Side-chain swaps in a nanobody modelled against an Fe(2+)-trafficking protein

The target, an Fe(2+)-trafficking protein from Acidobacteriota, had the sequence: MEDIGCSRCGVAPFTRLERAPLPGPVGEKVRERVCPACWREWLGMQVRVINEYRLVPAEPQQYEYLLAQMKAFLNLKDD

The starting nanobody had the sequence: QVQLVESGGGLVQAGGSLRLSCAASGIISGIYLMAWYRQDPGKQRALVARINLRGDTIYDDSVKGRFTISRDNAKNTVHLQMNSLKPEDTAVYYCNAWDLGYMAFYWGQGTQVTVSS

Backbone model:
């Protein structure tokens, strides 16, 4: 895993985020696979997605939609 | 971590008004959305209103024209002005916040609103 580049931009090597940036196994995957710069790009994109689709992430289906957008943006695959 | 504390609930007669407040504290720099939910006993929480950091709002149809959500970013506080209250507005009202930096939401403890007929 140390030799694998960032899932989105391909940079290698990269310093991992200090902690998983969200809960559960998907958060561990992000910490492992995504460089901090691409994570910051996702934070900007998240604002755009929330505004465009008028999301309320506390609603379970809208949370799952947002999570799916994150995975697509960061080029993350399920195991 | 974020703590949310609601206030302003109580008993009011139908047609009356109440103003709920929710103060956020802790590591709040990532809070983008704040919202009010309400819950009847035995039911799931339902969205009443939400507001983003820029003031854009969404309301449940049942409260449009009667309730107004507002946000004071300097005080990290969200408010719900509830006018023309009806007995069906009786519920526990919860404050909710979305932290986009951690992709997590936080809930307050809730405040009871009771509207007598």
């Amino acid at each position: 895993m140390e030799d694998i580049g960032c899932s989105r931009c391909g940079v290698a090597p990269f310093t991992r985020l200090e902690r998983a940036p969200l809960p559960g196994p998907v958060g561990e995957k992000v910490r492992e696979r995504v460089c901090p710069a691409c994570w910051r790009e996702w934070l900007g994109m998240q604002v755009r997605v929330i505004n465009e689709y008028r999301l309320v992430p506390a609603e379970p289906q809208q949370y799952e939609y947002l999570l799916a957008q994150m995975k697509a943006f960061l080029n993350l695959k399920d195991d | 971590q974020v703590q949310l504390v609601e206030s302003g609930g109580g008993l009011v007669q139908a047609g009356g008004s109440l103003r709920l407040s929710c103060a956020a504290s802790g590591i709040i720099s990532g809070i983008y959305l704040m919202a009010w939910y309400r819950q009847d006993p035995g039911k799931q929480r339902a969205l009443v209103a939400r507001i983003n950091l820029r003031g854009d709002t969404i309301y449940d149809d049942s409260v449009k024209g009667r309730f107004t959500i507002s946000r004071d970013n300097a005080k990290n506080t969200v408010h719900l002005q509830m006018n023309s209250l009806k007995p069906e507005d009786t519920a526990v009202y919860y404050c909710n916040a979305w932290d986009l930096g951690y992709m997590a939401f936080y809930w307050g403890q809730g405040t009871q609103v009771t509207v007598s007929s």

The site on the target combined a largely hydrophobic helical surface, interrupted by polar Gln46 and Asn51, with loops at Pro21–Leu22 and Arg54–Glu59. The nanobody's CDR1 and CDR3 lay mainly against the helices, while CDR2 and part of the framework met the second loop. Residues are numbered sequentially along each chain, without an antibody numbering scheme. All structures and binding outcomes were computed, and none was measured. Each mutant was made from, and compared with, the best design so far, called the template.

(1) Phenylalanine in place of Trp98, in CDR3, had an unfavorable predicted effect on binding. Tryptophan had hydrogen-bonded to target Gln46 and packed against target Pro57, Tyr63 and Leu66. Phenylalanine traded the Tyr63 contact for target Ile50 but had no polar group to offer Gln46, which may explain the loss.

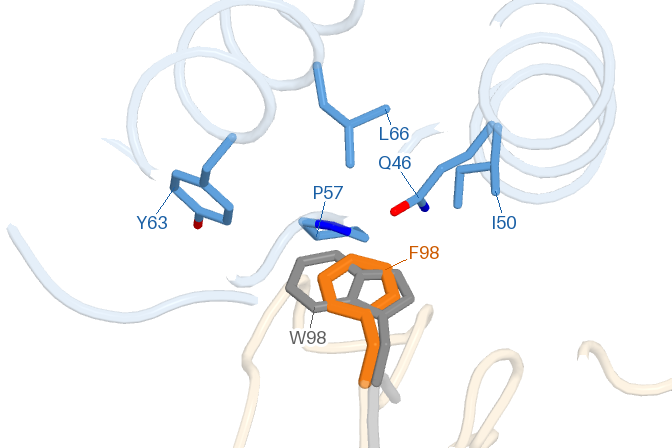
Phenylalanine (orange, new side chain) in place of Trp98 (gray, old side chain), with target Gln46, Ile50, Pro57, Tyr63 and Leu66 (blue). Here and below, any dashes link polar atoms that lie close in one sampled model; the discussion ignores those that don't recur across predictions.

(2) Phenylalanine in place of Tyr102, also in CDR3, was flagged as probably neutral for predicted affinity. Tyrosine had rested on target Pro21 and Leu22, which phenylalanine only grazed, while framework Trp107 gained contact with target Ala58. The hydroxyl appeared dispensable.

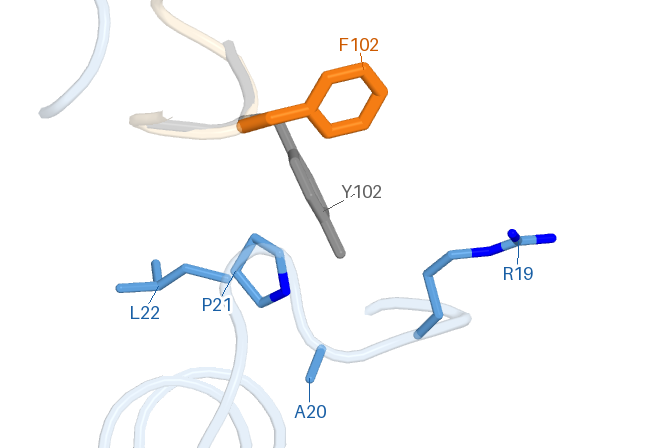
Phenylalanine in place of Tyr102, with target Arg19, Ala20, Pro21 and Leu22.

(3) With tryptophan in place of Ile58, in CDR2, modelled binding moved downward. Isoleucine had lain against target Arg54, whereas the larger ring found no stable contact. Binder Arg50 also lost its hydrogen bond to the backbone of target Leu55, and binder Tyr102 left target Pro21, suggesting a disturbance beyond the swapped residue.

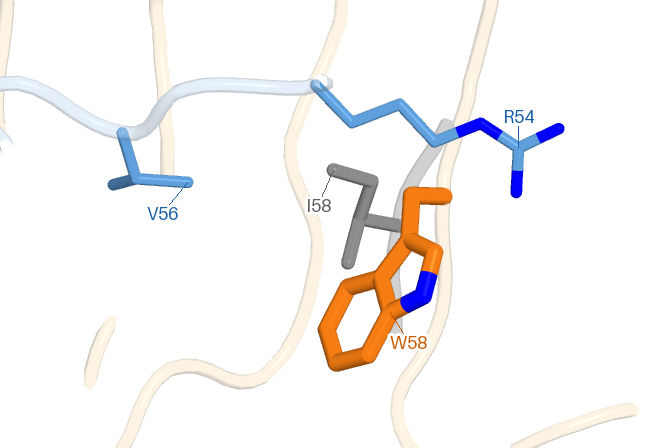
Tryptophan in place of Ile58, with target Arg54 and Val56.

(4) The mutant with asparagine in place of Tyr102 and tryptophan in place of Phe105, both in CDR3, seemed in the model to bind much like the template. Asparagine only brushed target Pro21 and Leu22, while tryptophan kept phenylalanine's contact with target Ala58 and added target Tyr63. The swaps may each have mattered little, or may have cancelled.

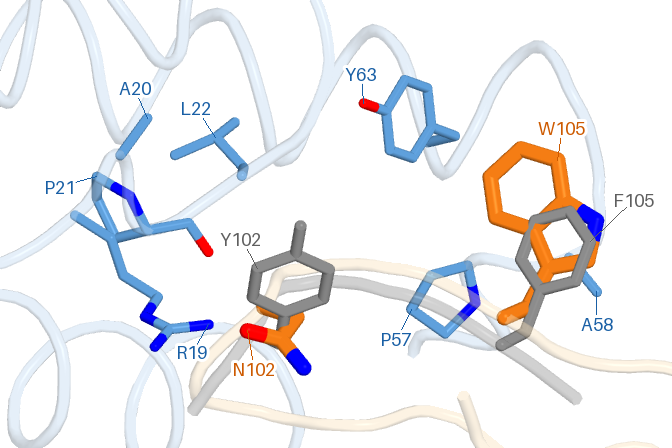
Asparagine in place of Tyr102 and tryptophan in place of Phe105, with target residues including Pro21, Leu22, Ala58 and Tyr63.

(5) Carrying asparagine in place of Tyr32 (CDR1) and leucine in place of Arg50 (CDR2), the nanobody was predicted to bind far more weakly, and could not be placed reliably on the target. Tyrosine had covered target Val47, Ile50 and Asn51 and hydrogen-bonded to the last, while arginine had bonded to the backbone of target Leu55. Asparagine offers little hydrophobic surface and leucine's side chain cannot hydrogen-bond, so either swap could have been responsible.

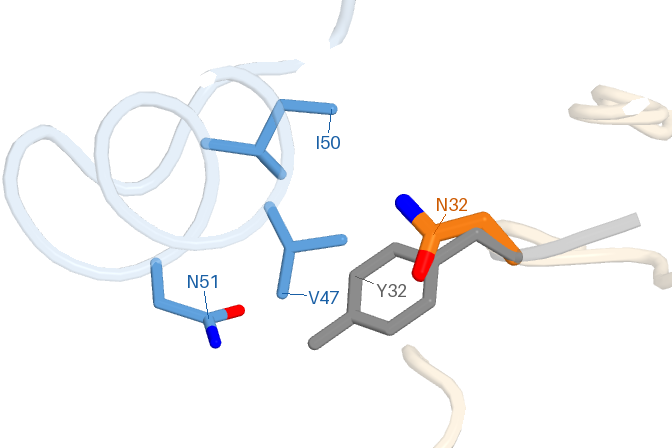
Asparagine in place of Tyr32, with the mutant laid onto the template's pose beside target Val47, Ile50 and Asn51.

(6) When leucine was introduced in place of Phe105, the computed verdict was essentially no change. Leucine retained the contact with target Ala58 and also reached target Pro57, so an aromatic ring seemed unnecessary here.

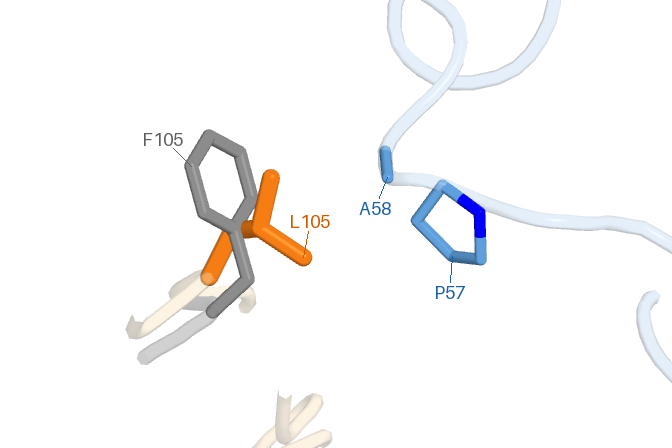
Leucine in place of Phe105, with target Pro57 and Ala58.

(7) The predicted effect of glutamine in place of Ile58 was unfavorable. Glutamine scarcely reached target Arg54, and binder Arg50 again lost its bond to target Leu55, although binder Trp107 gained contact with target Ala58. Since tryptophan had behaved similarly, the compact, branched isoleucine may have helped to seat CDR2 against this loop.

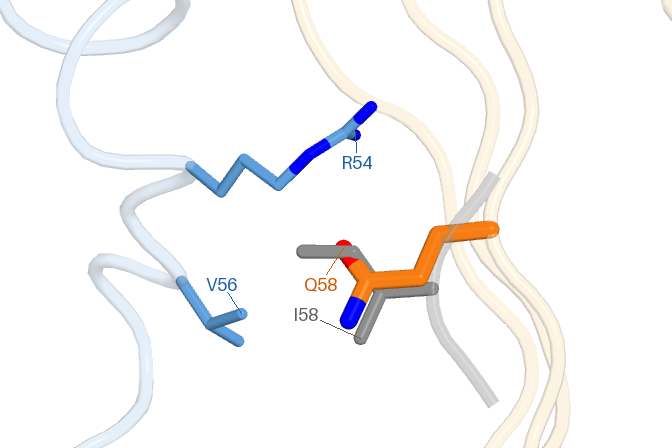
Glutamine in place of Ile58, with target Arg54 and Val56.

(8) Tyrosine in place of Gly101, in CDR3, was flagged for a predicted gain in affinity. Glycine, lacking a side chain, had only skimmed target Pro21, Trp39 and Leu43. The new ring packed against Leu43, plausibly burying hydrophobic surface that had gone unused. This mutant became the template.

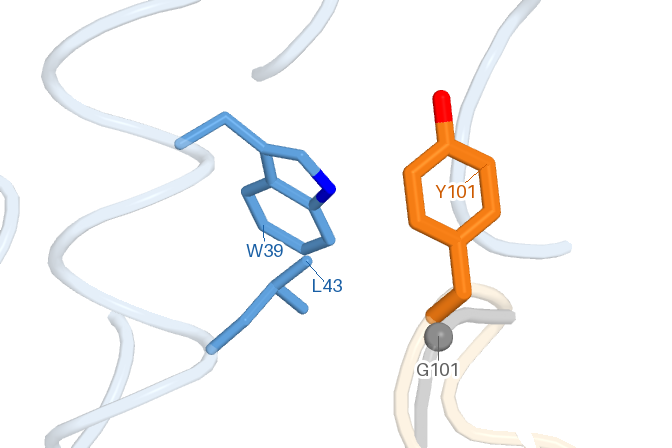
Tyrosine in place of Gly101, with target Trp39 and Leu43.

(9) Methionine in place of Trp98 sent modelled binding sharply downward. Of tryptophan's partners only target Pro57 remained, and the hydrogen bond to target Gln46 was gone. Binder Met103 left target Trp42 and picked up Gln46, while binder Phe105 reached target Pro57 and Tyr63. These adjustments apparently could not replace a broad ring bearing a polar group.

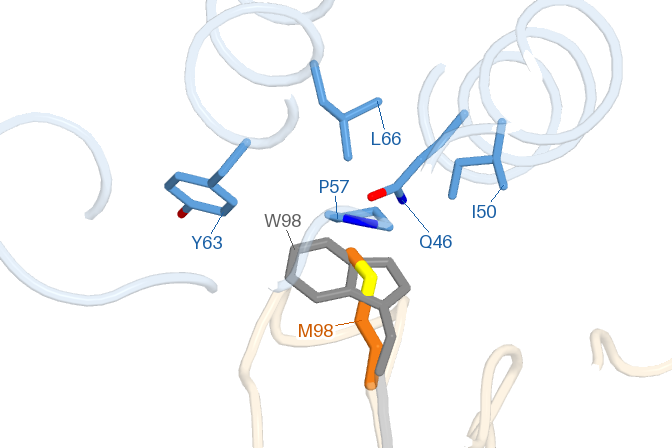
Methionine in place of Trp98, with target Gln46, Ile50, Pro57, Tyr63 and Leu66.

(10) Modelled with tyrosine in place of the binder's Arg54 (CDR2) and tyrosine in place of Trp98, the nanobody appeared to bind more strongly. Position 54 stayed peripheral, lightly touching target Asn51 before and target Val47 as well afterwards. Tyr98 packed against target Ile50, Pro57 and Leu66, as phenylalanine had, but preserved the hydrogen bond to target Gln46. Binder Tyr37 gained contact with target Ala58, and binder Met103 a backbone hydrogen bond to target Tyr63. The result fitted a preference for a hydrogen-bonding ring at 98, although neither swap was tested alone. Both entered the template.

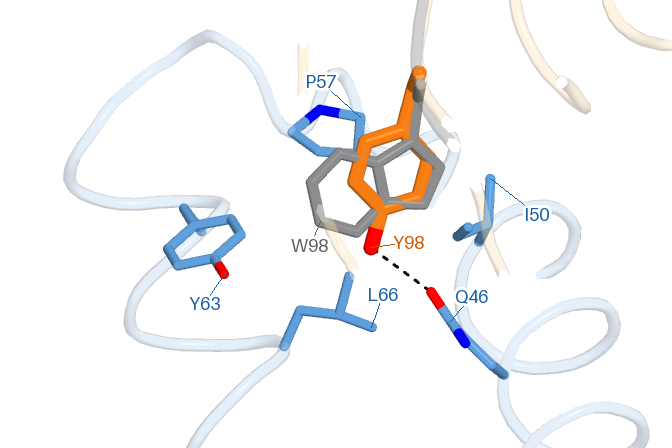
Tyrosine in place of Trp98, with target Gln46, Ile50, Pro57, Tyr63 and Leu66.

(11) Carrying arginine in place of Leu33, in CDR1, the nanobody was expected to be a far weaker binder than the template. Leucine had packed against target Ile50 and Pro57, whereas arginine hydrogen-bonded to the backbone of target Leu55. Binder Tyr32 lost Ile50, and framework Tyr37 lost both target Ala58 and its bond to target Glu59, though binder Phe105 reached Pro57. A long, charged side chain probably suited this nonpolar spot poorly, despite its new bond.

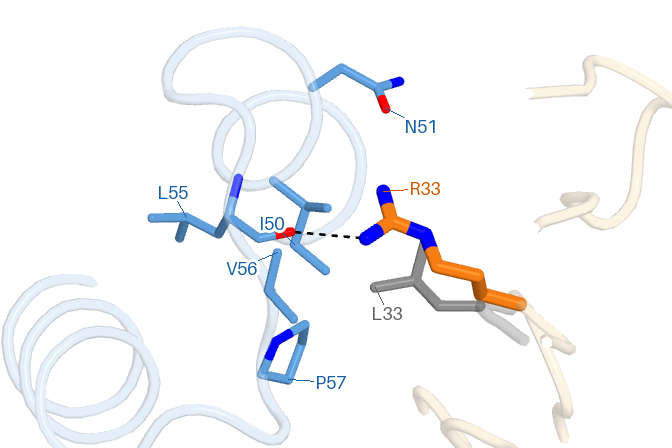
Arginine in place of Leu33, with target Ile50, Asn51, Leu55, Val56 and Pro57.

(12) For aspartate in place of Gly30, in CDR1, the computed verdict was little change. Neither residue made lasting contact with the target. Elsewhere, binder Phe105 gained target Pro57, binder Tyr37 left target Ala58, and binder Thr57 lost its backbone hydrogen bond to target Arg54, with no evident net cost.

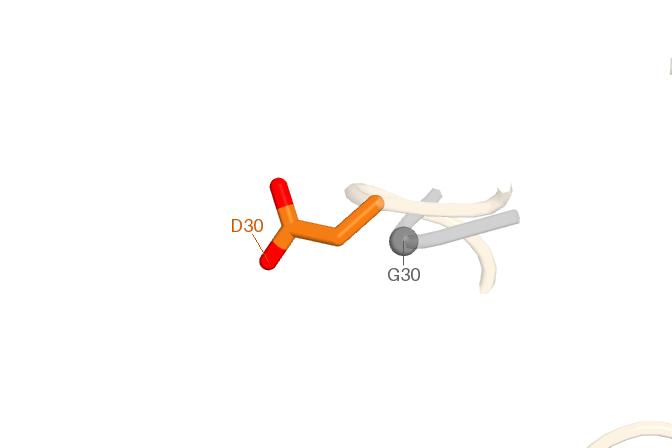
Aspartate in place of Gly30, with no target residue near enough to be drawn.

(13) Serine in place of Thr57, in CDR2, had no appreciable predicted effect. The backbone hydrogen bond to target Arg54 faded to a light touch, and binder Tyr37 again left target Ala58. As in the previous mutant, these two contacts seemed expendable.

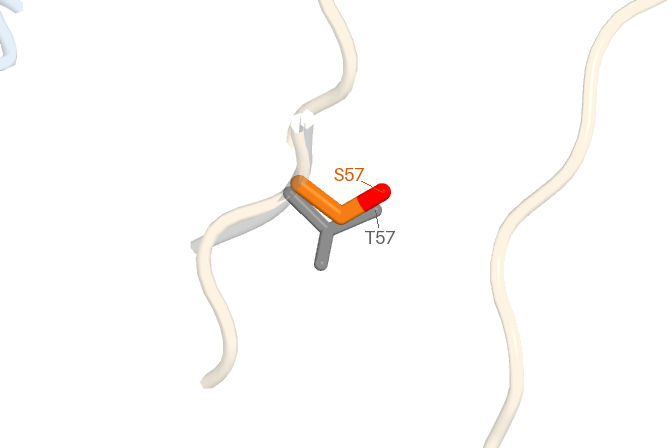
Serine in place of Thr57, with no target residue near enough to be drawn.

(14) Serine in place of Leu100, in CDR3, was flagged for a predicted loss of affinity. The backbone hydrogen bond to target Gln46 survived, but leucine's packing against target Gln46 and Val47 did not, and binder Tyr98 lost target Leu66. The peripheral shifts of mutant 12 also recurred. Because those had been tolerated, the missing hydrophobic packing was the likelier cause.

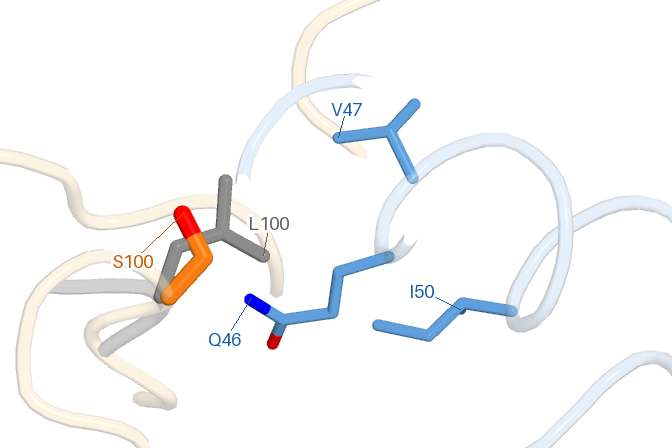
Serine in place of Leu100, with target Gln46, Val47 and Ile50.

(15) With asparagine in place of Phe105, modelled binding moved sharply upward. Asparagine kept the contact with target Ala58 and added a hydrogen bond to the backbone of target Pro57, while binder Met103 gained packing against target Tyr63. Proline's backbone offers only a carbonyl acceptor, which a short amide can satisfy. Leucine and tryptophan had added only packing, without evident benefit, so this bond plausibly made the difference. The mutant became the template.

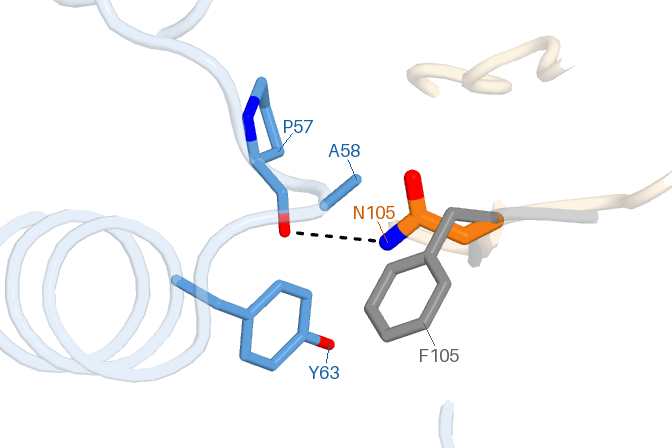
Asparagine in place of Phe105, with target Pro57, Ala58 and Tyr63.

(16) The mutant with histidine in place of Leu33 and leucine in place of Met103 (CDR3) appeared far weaker in the model, which found no dependable bound arrangement. Leu33 had covered target Ile50 and Pro57. Met103 had nestled among target Leu22, Trp42, Tyr63, Leu66, Leu67 and Met70, with a backbone hydrogen bond to Tyr63. Histidine's polarity or leucine's shorter, branched shape could have been at fault, but their effects were not separated.

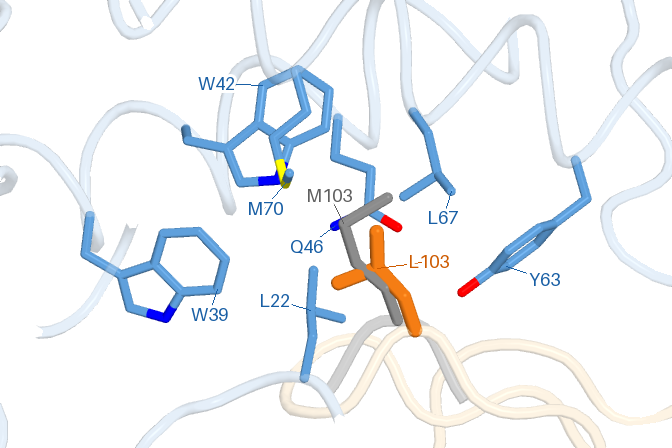
Leucine in place of Met103, with target residues including Leu22, Trp42, Tyr63, Leu67 and Met70.

(17) Carrying glycine in place of Tyr101, a reversal of the earlier swap, the nanobody was predicted to bind more weakly. In this template tyrosine packed against target Pro21, Trp39 and Leu43 and made a backbone hydrogen bond to Trp39, whereas glycine only grazed the three. Binder Leu47, Tyr102 and Met103 also lost packing against target Val56, Pro21 and Tyr63, respectively, so the ring may have steadied the wider interface. Tyrosine was retained.

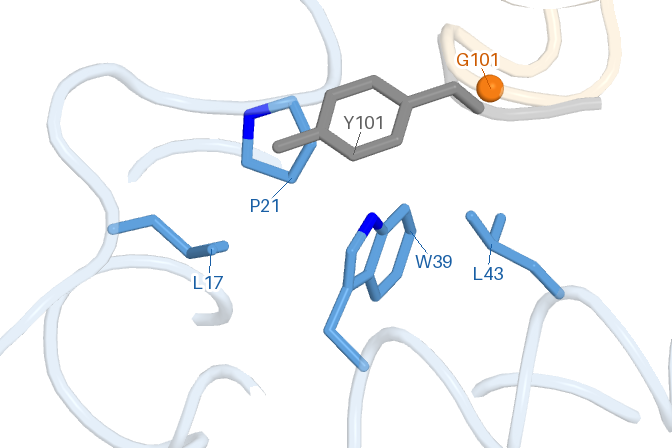
Glycine in place of Tyr101, with target Leu17, Pro21, Trp39 and Leu43.

The best design overall was mutant 15, which carried Tyr54, Tyr98, Tyr101 and Asn105. It was predicted to bind far better than the starting nanobody, through a confidently modelled interface.

Its sequence was: QVQLVESGGGLVQAGGSLRLSCAASGIISGIYLMAWYRQDPGKQRALVARINLYGDTIYDDSVKGRFTISRDNAKNTVHLQMNSLKPEDTAVYYCNAYDLYYMANYWGQGTQVTVSS

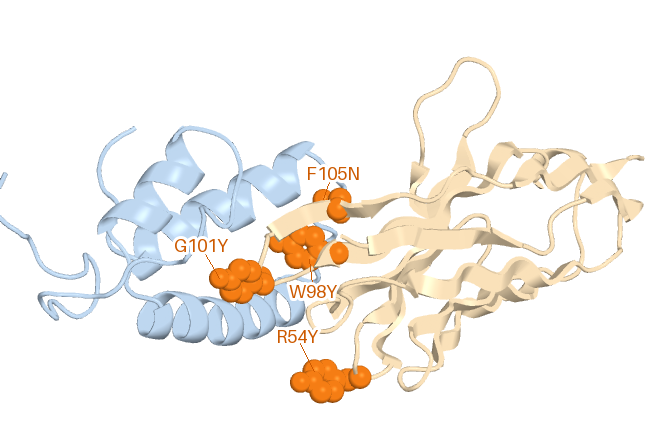
The final complex, with the target in pale blue, the binder in pale orange and side chains differing from the start as orange spheres.

Against this target, the predictions favored hydrophobic cover of the helices together with a few well-placed hydrogen bonds. In CDR3 this meant a ring at 98 able to bond to target Gln46, leucine at 100 against target Val47, tyrosine at 101 over target Trp39 and Leu43, and a short amide at 105 for the backbone of target Pro57. Outside CDR3, they favored nonpolar Leu33 against target Ile50 and Pro57, and compact Ile58 beside target Arg54. Binder Tyr32, Arg50 and Met103 also seemed worth keeping for their contacts, although each was changed only alongside another swap. Binder positions 30, 57 and 102 tolerated the residues tried. The predictions argued against losing the ring or its polar group at 98, shrinking 100 or 101, putting a positive charge at 33, and placing a bulky or polar side chain at 58.